Researcher: What surface does this antibody Fv cover on its target, a bacterial reactive intermediate/imine deaminase?

Modeller: A mostly helical patch and an adjoining loop, where charged and polar side chains surround a few hydrophobic ones. All structures and interface effects discussed here are computed, not measured.

Researcher: The target sequence is: MSKQVIFSDKVATPQVPLSRAVKVGNLIFVSGSTPYDVNHRVAKGDFRAQMVQSMESLKAILEVAGSSLDKVVKVNVILTDISNFQTMNEIYRTYFKEGNYPARTTIEAKLAGKDFLLEIECVAEA

The starting Fv, numbered sequentially along each chain, is: VH: EVQLVESGGGLVQPGGSLRLSCAASGFTFSDYTMSWVRQAPGKGLEWVASIVVKYGKPDYADSVKGRFTISADTSKNTAYLQMNSLRAEDTAVYYCARRNEKIIFFDLWGQGTLVTVSS VL: DIQMTQSPSSLSASVGDRVTITCRASQDIIKFFAWYQQKPGKAPKLLIYSADKLQSGVPSRFSGSGSGTDFTLTISSLQPEDFATYYCQQGLSKLTTFGQGTKVEIK

What does light G91H, in CDR-L3, do?

Modeller: Predicted affinity rises. Glycine offers target R48 only a backbone hydrogen bond. Histidine keeps that, adds another and packs against the arginine, which probably outweighs a lost bond between light S93 and target D46. This variant becomes the baseline.

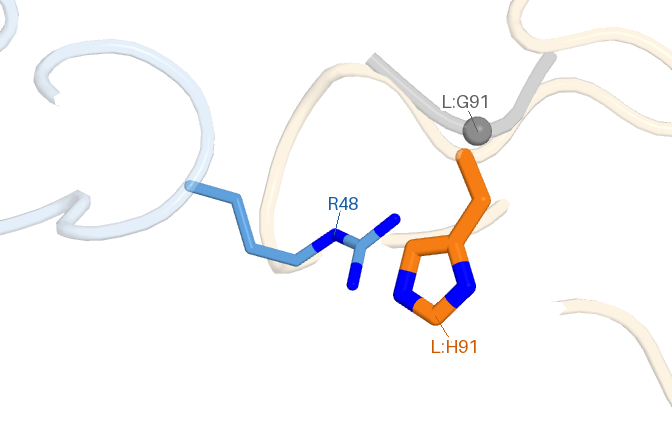
Light G91H beside target R48, with the old side chain gray, the new one orange and target residues blue. In every panel, a dashed line is a polar contact in that particular model; the discussion ignores those that don't recur across predictions.

Researcher: And light F32R/S93A?

Modeller: The modelled interface deteriorates sharply, with no reliable pose. Light F32 rests on target V52 and I91, while light S93 only grazes the target. A charge on that hydrophobic patch is a plausible cause, though the two mutations cannot be separated.

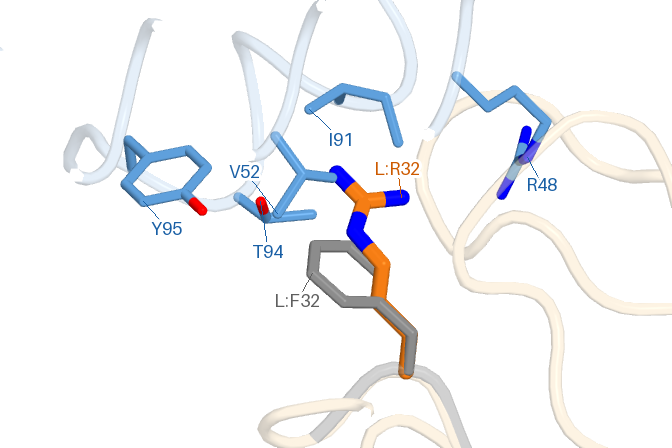
Light F32R overlaid on the baseline pose, near target R48, V52 and I91.

Researcher: How does heavy I104P with light H91K fare?

Modeller: It is a poorer predicted binder. Proline packs against target E90 as isoleucine does. Lysine retains the backbone bond to target R48, but loses histidine's extra bond and brings two positive charges together. That repulsion may explain the result.

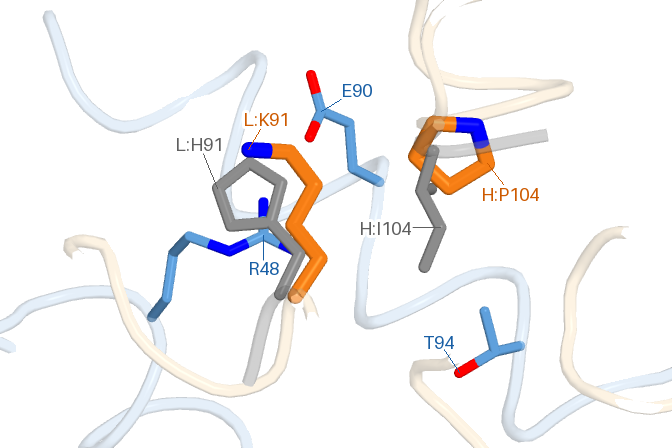
Light H91K and heavy I104P with target R48, E90 and T94.

Researcher: What about heavy Y55N, in CDR-H2?

Modeller: It is predicted to be strongly deleterious, and the antibody cannot be placed with confidence. The tyrosine lies against target S83 and F85. A small, polar asparagine presumably cannot replace the ring's broad contact.

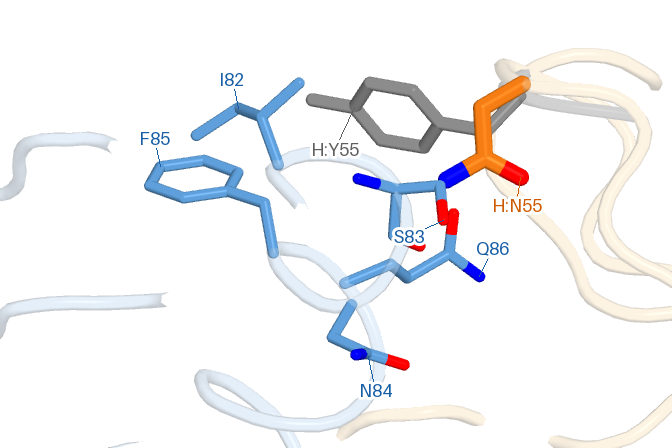
Heavy Y55N overlaid on the baseline pose, near target S83, F85 and Q86.

Researcher: And heavy D31L, in CDR-H1?

Modeller: Predicted affinity is about unchanged, so the baseline stands. A backbone hydrogen bond to target Q86 gives way to a glancing contact, suggesting that this bond contributes little.

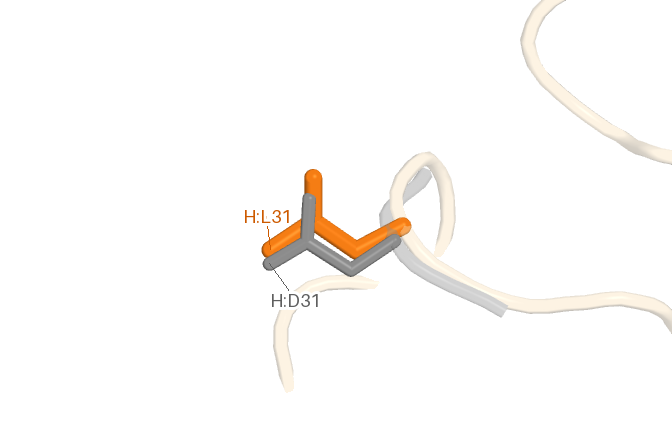
Heavy D31L, with no target residue close enough to be drawn.

Researcher: What happens with light K94D, in CDR-L3?

Modeller: The modelled interface improves. Lysine bonds to the backbone of target G45 and contacts D46. Aspartate gives up G45 but hydrogen-bonds to the backbone of target F47 and R48, packing along all of D46 to R48. Light L92 also gains a backbone bond and packing with target A49, and light S93 recovers its bond to target D46.

A short carboxylate is well suited to accepting bonds from backbone amides, which apparently outweighs the nearby negative charge of target D46. The baseline now carries light G91H/K94D.

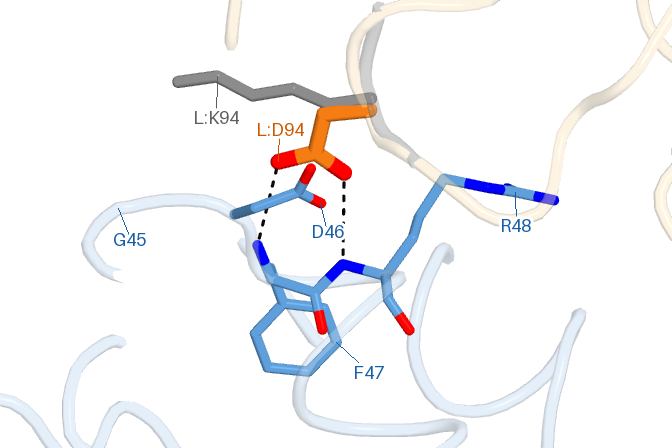
Light K94D beside target G45, D46, F47 and R48.

Researcher: What of heavy R99H/I104P with light H91R/D94Y?

Modeller: Predicted affinity falls steeply. Heavy H99 has a hydrogen bond to target E90 where arginine makes a salt bridge, and heavy P104 keeps the packing there. Light R91 puts positive charge beside target R48, and light Y94 loses the bonds to the target's F47 and R48 backbone. Any of those drawbacks could contribute.

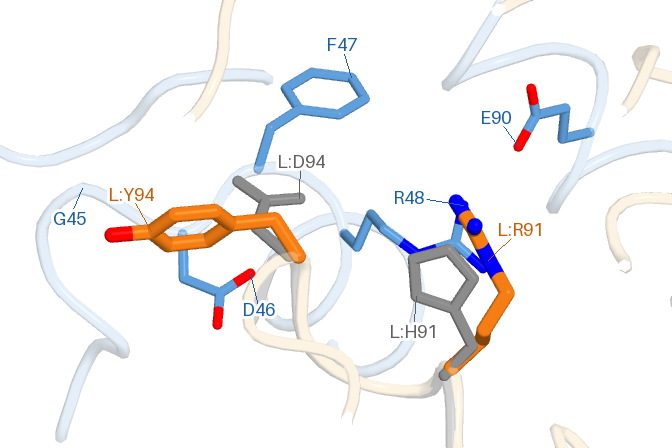
Light D94Y/H91R with target D46, F47, R48 and E90.

Researcher: And heavy I103L with light F32W?

Modeller: This is a much poorer predicted binder, lacking a dependable pose. Heavy I103 makes no lasting target contact, while light F32 sits on target V52 and I91. Extra bulk or an altered CDR-H3 shape might matter, but the contacts do not settle it.

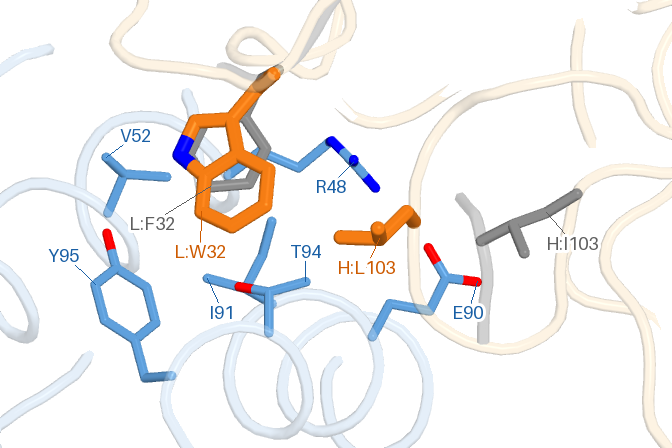
Light F32W and heavy I103L overlaid on the baseline pose, near target V52, E90 and I91.

Researcher: How about light L92T/D94N?

Modeller: The pair is predicted to be highly deleterious, leaving the binding position uncertain. Threonine offers less hydrophobic surface than the leucine covering target A49 and V52. Asparagine lacks aspartate's charge and may hold the target backbone less well. Neither mutation can be blamed individually.

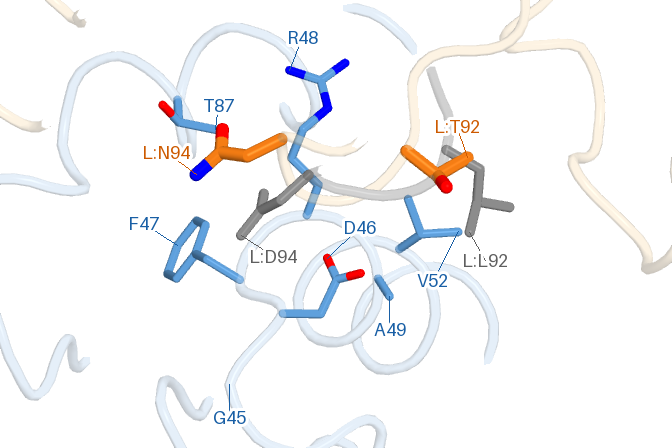
Light D94N/L92T overlaid on the baseline pose, near target F47, R48, A49 and V52.

Researcher: What does light H91A/D94Y give?

Modeller: A large fall in predicted affinity. Alanine keeps the backbone bond to target R48 but cannot pack against it, and tyrosine merely rests on target D46, without aspartate's hydrogen bonds. Light L92 also loses its packing on target A49, so CDR-L3 seems to loosen as a whole.

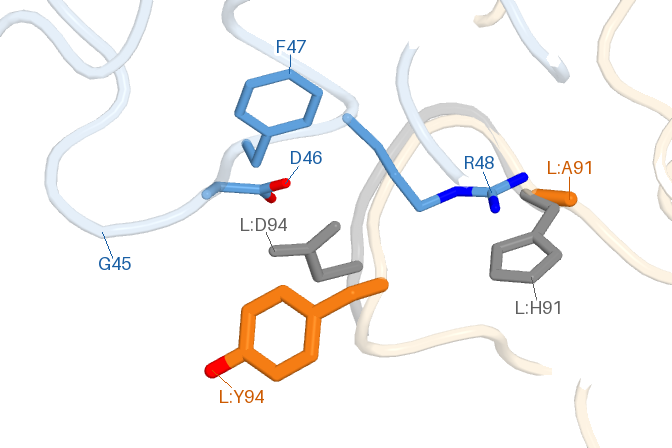
Light D94Y/H91A beside target G45, D46, F47 and R48.

Researcher: And heavy Y32L, in CDR-H1?

Modeller: It is predicted to be neutral and is not carried forward. Both side chains only brush target Q86, so the ring probably has little to contribute.

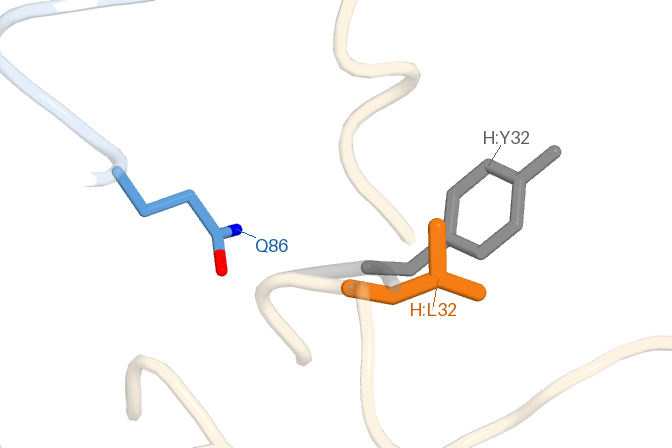
Heavy Y32L near target Q86.

Researcher: What about heavy K54W with light F32Y?

Modeller: The modelled interface deteriorates severely, and no convincing pose emerges. Heavy K54, in CDR-H2, hardly reaches target Q86. Tryptophan adds bulk there, while tyrosine brings a hydroxyl to the hydrophobic contact with target V52 and I91. Either could interfere.

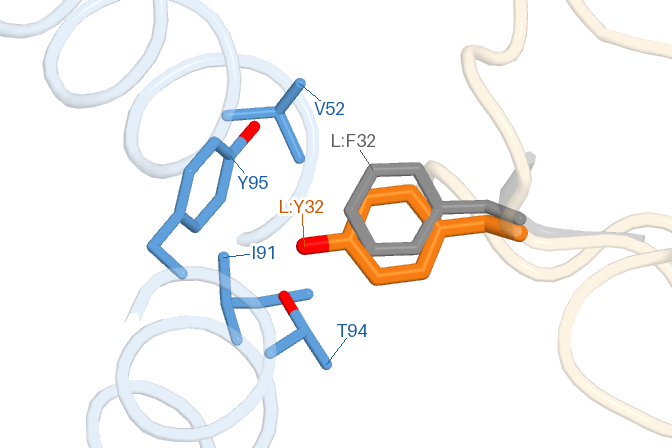
Light F32Y overlaid on the baseline pose, near target V52, I91 and T94.

Researcher: How does heavy T33E with light I30K fare?

Modeller: It is a better predicted binder. Light I30, in CDR-L1, packs against target E56; lysine does too and also reaches V52. Its positive charge may suit the glutamate, although no salt bridge appears. Heavy T33E, in CDR-H1, loses a hydrogen bond to target Q86 and puts negative charge near E90, so its contacts do not explain the gain. Both mutations join the baseline.

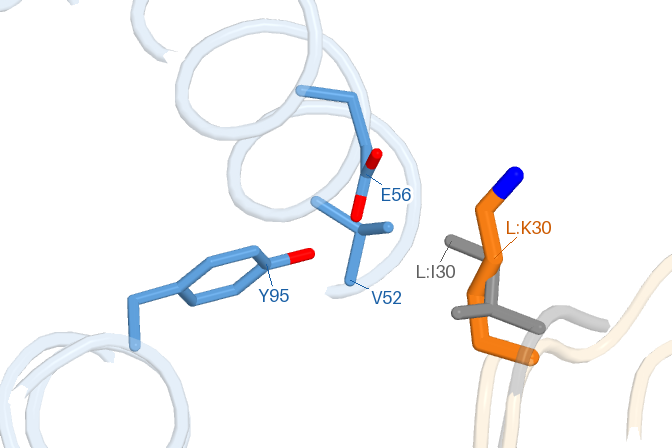
Light I30K with target V52, E56 and Y95.

Researcher: And light F32W by itself?

Modeller: Predicted affinity falls. Tryptophan keeps phenylalanine's contacts with target V52 and I91 and adds T94, but light L92 stops packing on target A49. In this setting the larger ring may disturb its neighbours, so the baseline keeps phenylalanine.

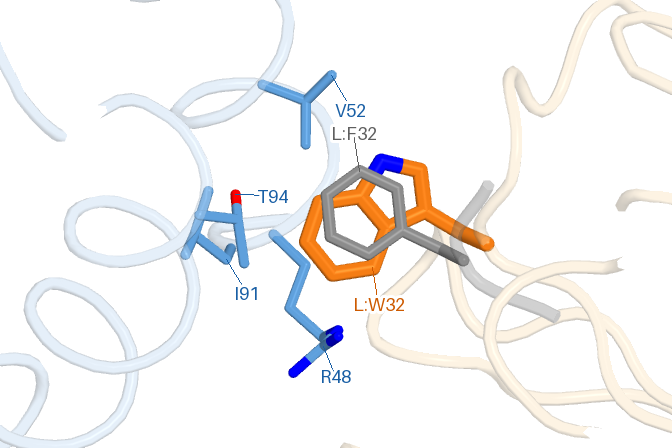
Light F32W with target R48, V52, I91 and T94.

Researcher: What about heavy V52T/P58K/I104P with light F32W?

Modeller: The combination is predicted to be beneficial and becomes the baseline. Tryptophan now sits differently, leaving target V52 to pack against R48, E90, I91 and T94. Heavy T52 and P104 preserve contacts with target Q86 and E90 respectively, and heavy position 58 still has no steady contact. Heavy Y55 gains packing on target Q86, and heavy K57 bonds to target N84 and reaches T87. In exchange, light H91 loses a hydrogen bond to target R48, and light L92 its packing on target A49.

The heavy mutations may reshape the loops and accommodate the larger ring, but no variant shows which is responsible.

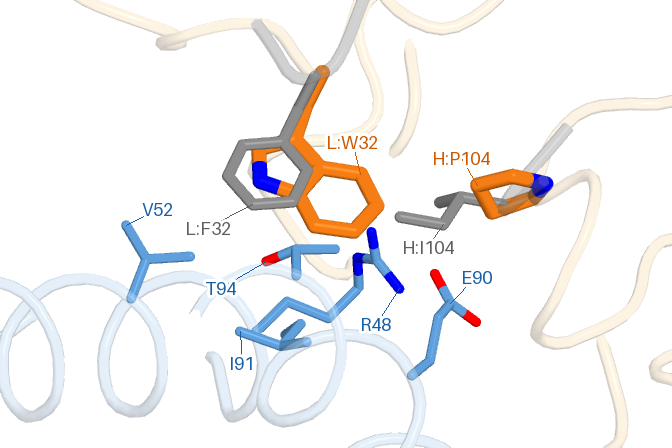
Light F32W and heavy I104P with target R48, E90, I91 and T94.

Researcher: Which design is best overall?

Modeller: That one, a far better predicted binder than the start, with a confidently modelled interface. It carries heavy T33E/V52T/P58K/I104P and light I30K/F32W/G91H/K94D.

Its sequence is: VH: EVQLVESGGGLVQPGGSLRLSCAASGFTFSDYEMSWVRQAPGKGLEWVASITVKYGKKDYADSVKGRFTISADTSKNTAYLQMNSLRAEDTAVYYCARRNEKIPFFDLWGQGTLVTVSS VL: DIQMTQSPSSLSASVGDRVTITCRASQDIKKWFAWYQQKPGKAPKLLIYSADKLQSGVPSRFSGSGSGTDFTLTISSLQPEDFATYYCQQHLSDLTTFGQGTKVEIK

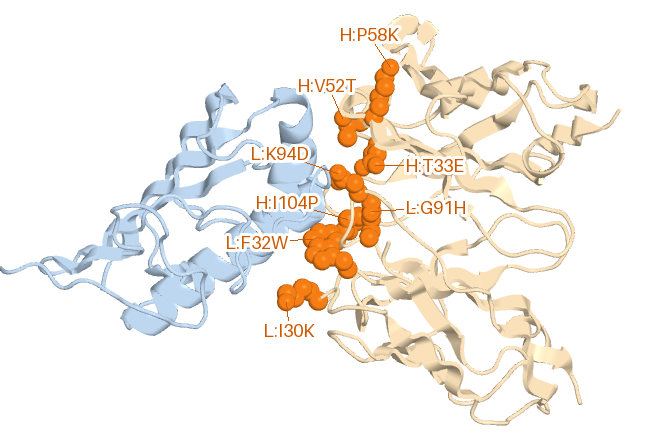
The whole final complex, with the target pale blue, the binder pale orange and side chains that differ from the start as orange spheres.

Researcher: So what does this target want from a binder?

Modeller: At target D46 to R48, the predictions favor aspartate at light 94 to bond with the backbone and histidine at light 91 to pack against the arginine. Those two and the ring of heavy Y55, on target S83 and F85, have the clearest support from single mutations.

The favored design also has leucine at light 92 on target V52, lysine at light 30 beside target E56, and salt bridges from heavy R99 and E101 to target E90 and R93. Light 32 suits a hydrophobic aromatic ring against target I91, with tryptophan favored only alongside heavy V52T/P58K/I104P. Heavy 31 and 32 each tolerate leucine.

The predictions argue against replacing heavy Y55 with a small polar residue. Judging from combined mutations only, they also disfavor lysine or arginine at light 91, arginine or tyrosine at light 32, and giving up the carboxylate at light 94.